# Nanobody variants against a topoisomerase C-terminal repeat-containing protein

The target was a topoisomerase C-terminal repeat-containing protein from Erysipelotrichaceae.

Target sequence: MKNDSKLGVCPLCGNDVINSMYSWYCVENGRSCDFKLPHSIPHGFGDKRKLIRLEEEEARALIEGGSIVRELVSKTGTPYKARLKLSIREDAAGHHWSNLKWDSFAD

Starting nanobody, numbered sequentially: EVQLVESGGGVVQPGGSLRLSCAASGFTVSTQAMYWYRQAAGIERELIASIYIRAGSEYVKSVKGRFTISRDNSENTMYLQMNSLRAEDTGLYYCAKYRTRSSAPRGRGTRIYLYWGQGTLVTVSS

All structures and effects on binding were computed, and none was tested by experiment.

## 1. Glu58 to Thr

Changing Glu58 to Thr in CDR2 lowered predicted affinity relative to the starting design. The glutamate had hydrogen-bonded to target Ser87 and the Ile88 backbone and formed a salt bridge with target Lys101. Short, neutral threonine probably could not replace it, although the candidate could not be placed reliably on the target.

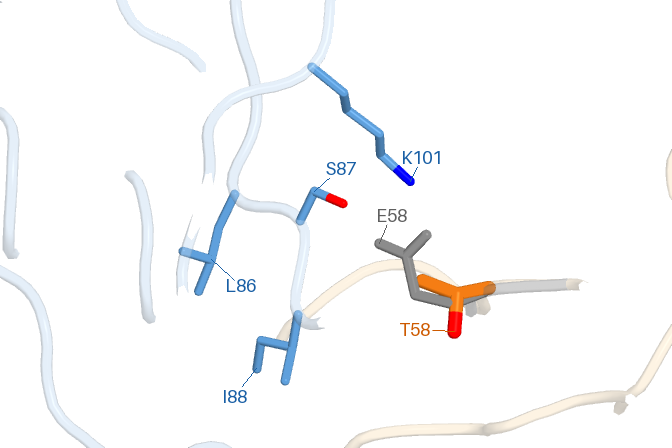
Glu58 to Thr, overlaid on the starting complex, with the old side chain gray, the new one orange and target Ser87, Ile88 and Lys101 blue. These views use one predicted model apiece and draw its polar contacts as dashes; only those that persist from model to model count as bonds in the text.

## 2. Tyr52 to Pro, Arg54 to Ile, Ser102 to Ala

Together, Tyr52 to Pro, Arg54 to Ile and Ser102 to Ala were predicted to impair binding. In CDR2, Tyr52 had rested against target Pro11, Leu12 and Ile88, and Arg54 against target Glu64. CDR3's Ser102 was peripheral. Losing the aromatic ring was a plausible cause, but the new geometry was uncertain and the edits were not separated.

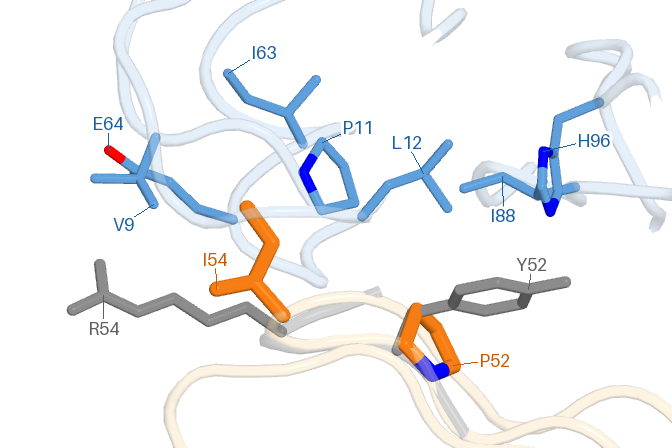
Tyr52 to Pro and Arg54 to Ile, overlaid on the starting complex near target Pro11, Leu12, Glu64 and Ile88.

## 3. Ala55 to Val

Predicted affinity was much higher with Ala55 to Val in CDR2, and this candidate became the current lead. Alanine had touched only target Pro11, whereas valine also reached Ile63 on a target helix. Its extra methyl groups probably filled a hydrophobic gap, outweighing the loss of hydrogen bonds from binder Arg54 and Glu58 to the target backbone.

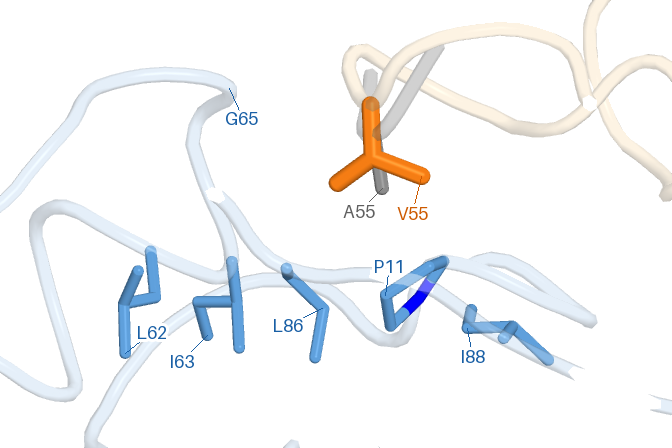
Ala55 to Val beside target Pro11, Ile63 and Leu86.

## 4. Ile53 to Leu

Ile53 to Leu in CDR2 left predicted affinity about the same and was not kept. Both residues touched target Pro11 and made a backbone hydrogen bond with it. Leucine gave up contact with target Cys13, suggesting that this contact mattered little.

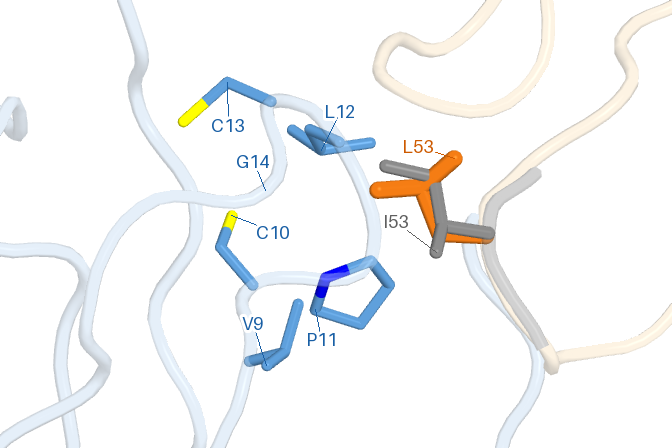
Ile53 to Leu beside target Pro11 and Cys13.

## 5. Arg111 to Ala

The CDR3 edit Arg111 to Ala made little difference to predicted binding, so the current lead stood. Alanine lost the arginine's salt bridge to target Asp34 and its hydrogen bond to target His96. Binder Tyr98 switched its hydrogen bond from target Glu90 to His96, perhaps compensating in part.

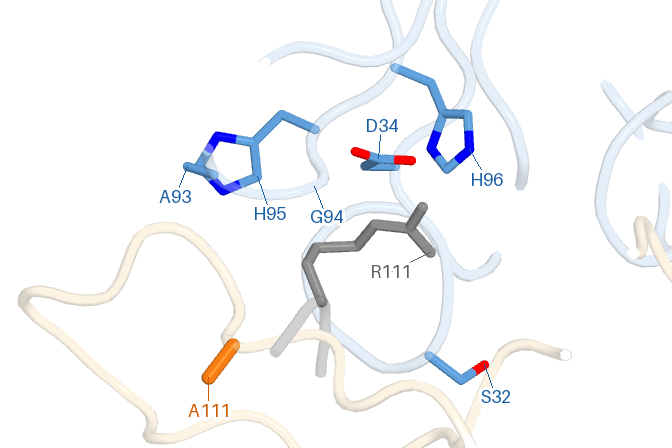
Arg111 to Ala near target Asp34 and His96.

## 6. Thr100 to Tyr, Arg106 to Lys, Thr110 to Ile

Combining Thr100 to Tyr, Arg106 to Lys and Thr110 to Ile in CDR3 was predicted to improve binding, and all three entered the current lead. Tyr100 kept the threonine's contact with target Ser32, extended along that loop to Cys33 and hydrogen-bonded to Asp34. Ile110 settled against target Gly30. Arg106 had lain near the like charge of target Arg31, whereas Lys106 made no lasting contact. Broader coverage of the loop may have helped, but no single edit could be credited.

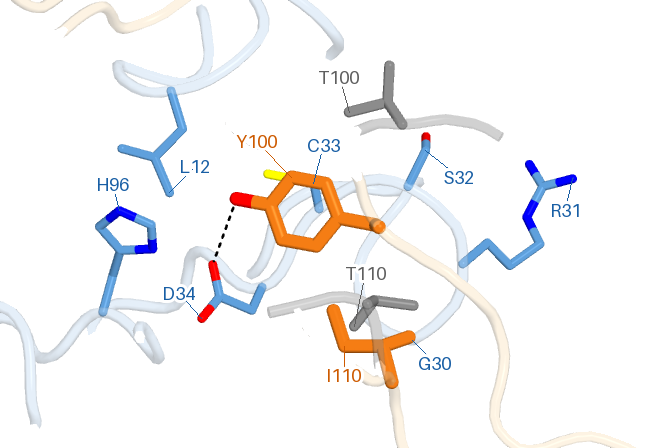
Thr100 to Tyr and Thr110 to Ile near target Gly30, Ser32 and Asp34, with the old binder overlaid on the new complex.

## 7. Glu58 to Asp

Predicted affinity was lower after Glu58 to Asp. Aspartate preserved the charge but lost the bonds to target Ser87 and Lys101, only grazing Ile88 and Arg89. Since it is one methylene shorter, the position appeared to require reach as well as charge.

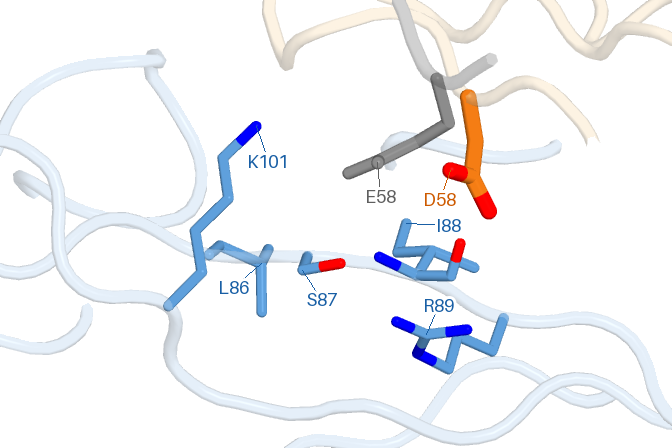
Glu58 to Asp near target Ser87, Ile88 and Lys101.

## 8. Lys106 to Arg

Returning Lys106 to Arg left predicted binding essentially unchanged, and lysine stayed. Neither residue steadily engaged the target in this setting, so the gain in candidate 6 probably came from binder Tyr100, Ile110 or both.

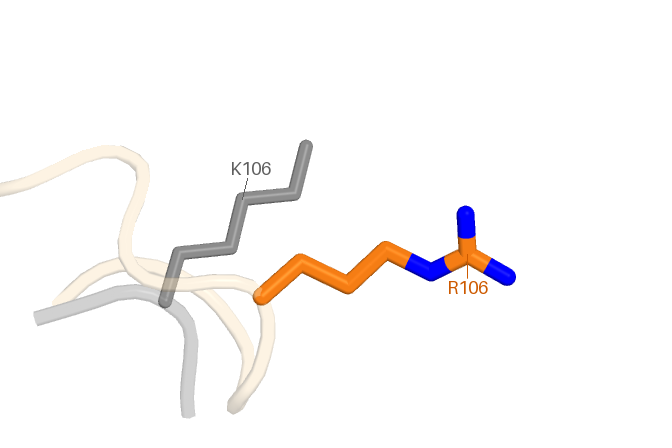
Lys106 to Arg, with no target residue near enough to draw.

## 9. Gln32 to Gly, Ile53 to Gly, Tyr100 to Pro

A candidate carrying Gln32 to Gly, Ile53 to Gly and Tyr100 to Pro had much lower predicted affinity. CDR1 position 32 remained marginal to the interface. Gly53 kept its backbone bond to target Pro11 but had no side chain to cover Pro11 and Cys13, while Pro100 touched only target Ser32. The binder also shifted on the target. Lost packing and altered loop flexibility could both have contributed.

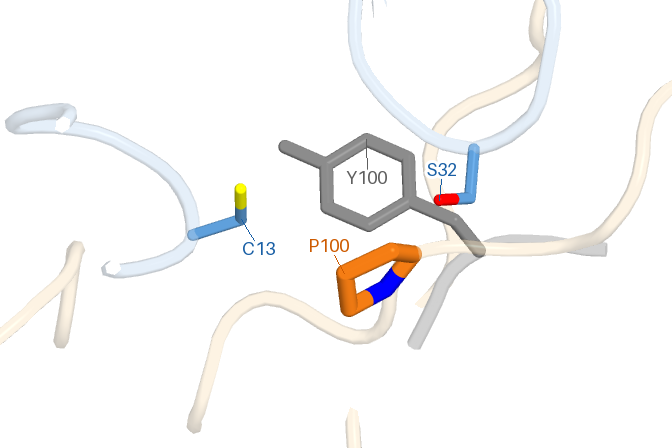
Tyr100 to Pro near target Cys13 and Ser32, with the old binder overlaid on the new complex.

## 10. Gly109 to Asp

Gly109 to Asp in CDR3 raised predicted affinity and joined the current lead. Glycine had made no stable contact, whereas aspartate lay against target Ala93. The backbones of binder Arg108 and Ile110 gained hydrogen bonds to target His95 and Ala93, respectively, although Tyr100 lost its bond to target Asp34. The aspartate formed no salt bridge with the target, so it may have acted by favoring a better-fitting loop shape.

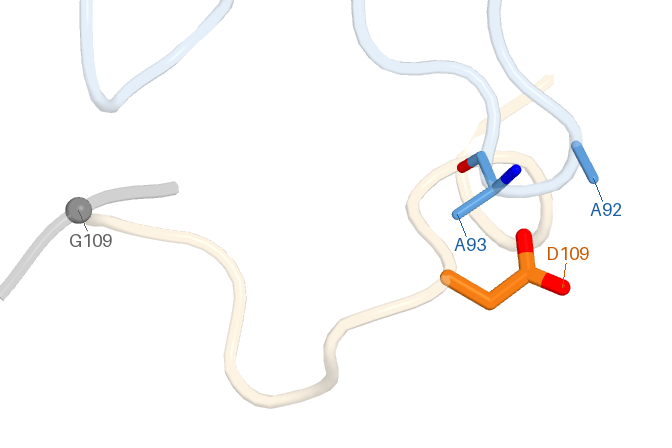
Gly109 to Asp near target Ala92 and Ala93, with the old binder overlaid on the new complex.

## 11. Val55 to Trp

Val55 to Trp was predicted to impair binding severely. No dependable binding arrangement emerged, but the indole ring was probably too large for the space that valine occupied between target Pro11 and Ile63.

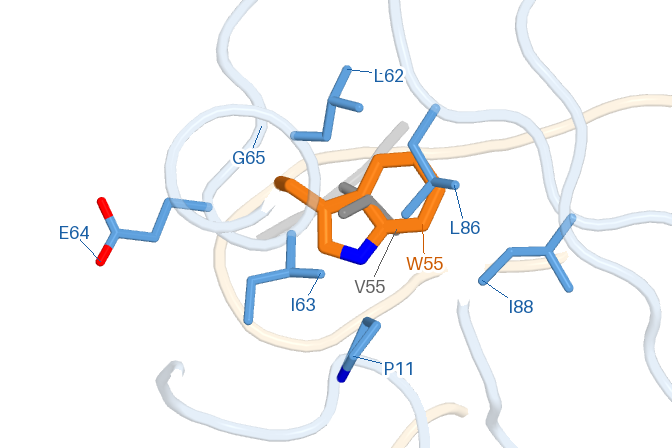
Val55 to Trp near target Pro11, Ile63 and Leu86.

## 12. Ile53 to Trp, Glu58 to Leu, Arg101 to Val

With Ile53 to Trp, Glu58 to Leu and Arg101 to Val, predicted affinity fell sharply. Tryptophan added bulk where isoleucine had met target Pro11 and Cys13, and leucine lacked the carboxylate that had engaged target Ser87 and Lys101. Binder Arg101, in CDR3, had only brushed the target. The modeled placement was unreliable, and each edit's share remained unknown.

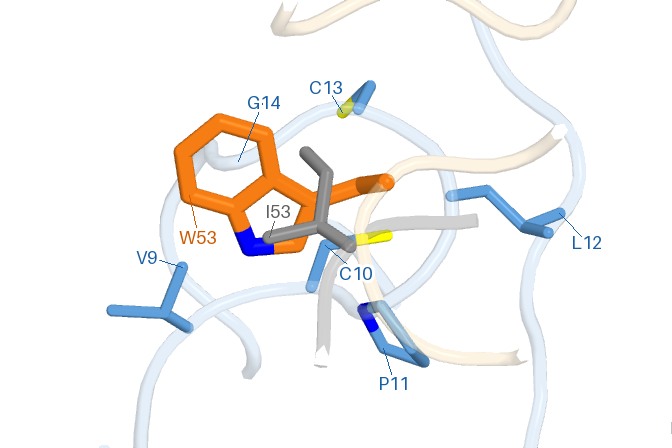
Ile53 to Trp near target Pro11, Leu12 and Cys13.

## 13. Val55 to His

Changing Val55 to His gave much lower predicted affinity. Histidine left target Pro11 and Ile63 for Leu86 and Ile88, hydrogen-bonding to the Leu86 backbone. Meanwhile, binder Tyr37 and Glu58 lost their hydrogen bonds to target Glu90 and Ser87. The new polar bond apparently could not repay the loss of a snug hydrophobic fit.

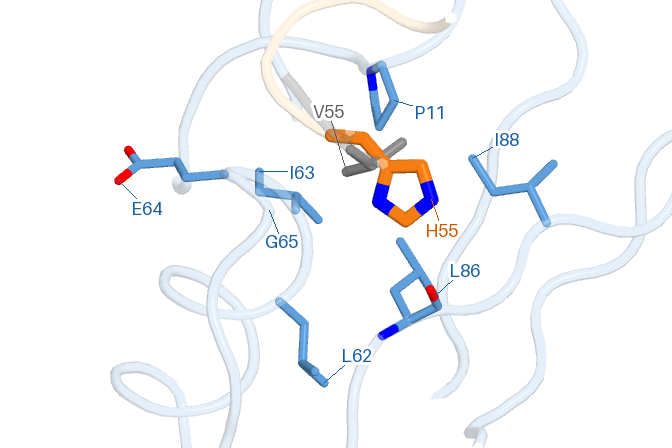
Val55 to His among target Pro11, Ile63, Leu86 and Ile88.

## 14. Arg111 to Leu

Arg111 to Leu was predicted to impair binding greatly. In the current lead, arginine hydrogen-bonded to the backbone of target Ala92 and lay along Ala93 and Gly94. Leucine held none of these contacts, and binder Tyr37 and Tyr98 lost their bonds to target Glu90. Alanine had been tolerated in candidate 5, when arginine had different partners, so the intervening CDR3 edits may have made this position more important. A penalty specific to leucine was also possible.

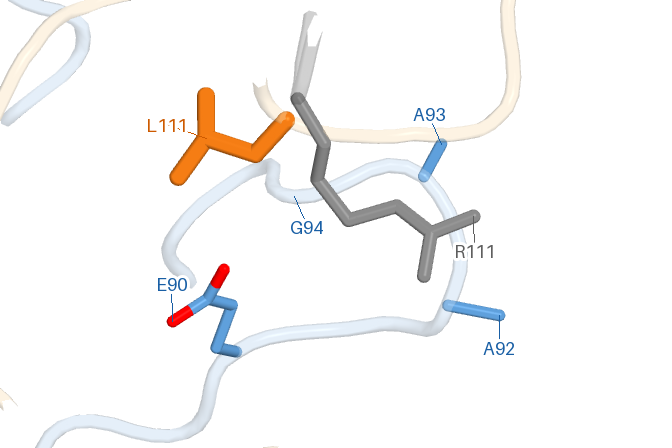
Arg111 to Leu near target Glu90, Ala92, Ala93 and Gly94.

## 15. Ala33 to Ser, Tyr98 to Thr, Ser102 to Tyr

Predicted affinity was far lower with Ala33 to Ser, Tyr98 to Thr and Ser102 to Tyr. In CDR1, Ser33 kept alanine's contacts with target Leu12 and added a hydrogen bond, while position 102 stayed peripheral. In CDR3, Thr98 lost the tyrosine's contacts with target Glu90, Gly94 and His96, and binder Arg108, Asp109 and Arg111 also lost contacts. Removing Tyr98 seemed the likeliest cause, though it was not tested alone.

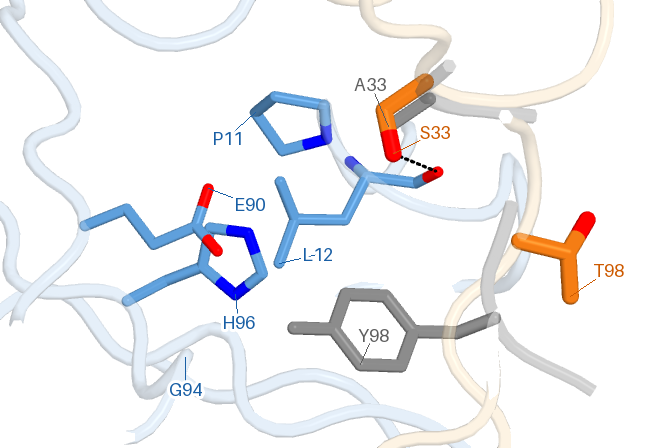
Ala33 to Ser and Tyr98 to Thr near target Leu12, Glu90, Gly94 and His96.

## 16. Thr31 to Ser

Thr31 to Ser in CDR1 had no clear effect on predicted affinity and was not adopted. Both residues only skimmed target Cys13 and Gly14, so the threonine methyl group probably contributed little.

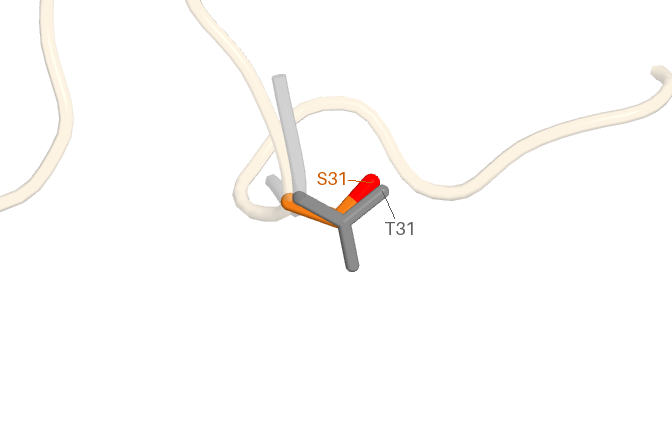
Thr31 to Ser, with no target residue within drawing range.

## 17. Tyr52 to Glu

A large drop in predicted affinity followed Tyr52 to Glu. Tyrosine had covered target Pro11, Leu12 and Ile88 and hydrogen-bonded to the Ile88 backbone. The new contacts could not be established, but a charged carboxylate was probably a poor substitute on this nonpolar patch.

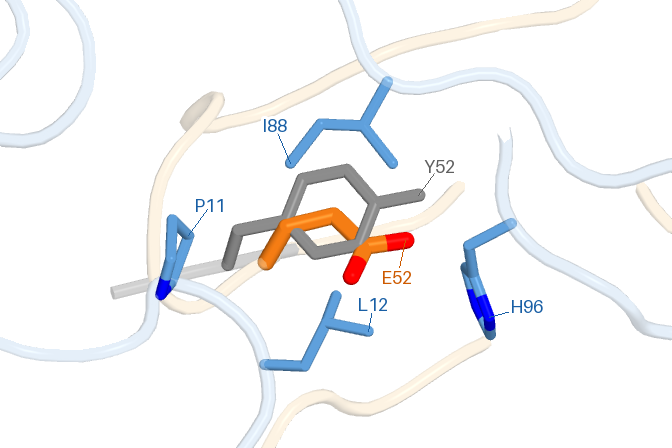
Tyr52 to Glu, overlaid on the earlier complex near target Pro11, Leu12 and Ile88.

## The final design and what the target favored

Candidate 10 was the best overall, with much higher predicted affinity than the start and a confidently modeled interface. It carried Ala55 to Val, Thr100 to Tyr, Arg106 to Lys, Gly109 to Asp and Thr110 to Ile.

Final sequence: EVQLVESGGGVVQPGGSLRLSCAASGFTVSTQAMYWYRQAAGIERELIASIYIRVGSEYVKSVKGRFTISRDNSENTMYLQMNSLRAEDTGLYYCAKYRYRSSAPKGRDIRIYLYWGQGTLVTVSS

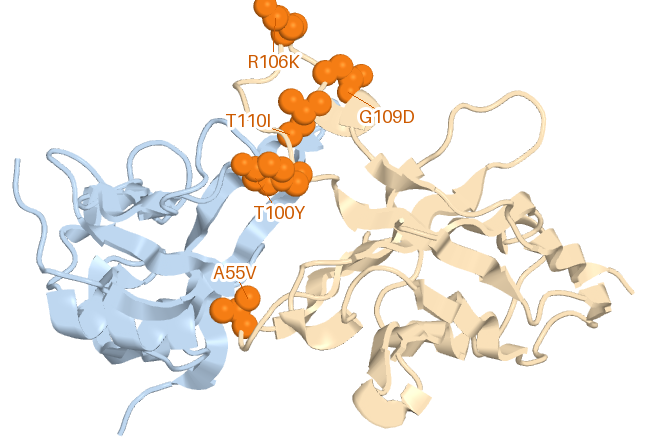
The final complex, with the target pale blue, the binder pale orange and side chains that differ from the start as orange spheres.

In CDR2, the predictions favored an aromatic residue at position 52 over target Pro11, Leu12 and Ile88, an aliphatic one at 53, and a compact hydrophobic valine at 55 between target Pro11 and Ile63. At 58 they favored glutamate, long enough to reach target Ser87 and Lys101.

In CDR3, they favored Asp109 and Arg111 against the target segment from Ala92 to Gly94. Tyr98, Tyr100 and Ile110 were also supported, but only by combined edits. Framework Tyr37 and Leu47 met target Glu90 and were never varied, while binder positions 31 and 106 tolerated conservative edits.

The predictions argued against a bulky ring at binder position 55, a negative charge at 52, a shorter side chain at 58, and leucine at 111 in the final CDR3 loop.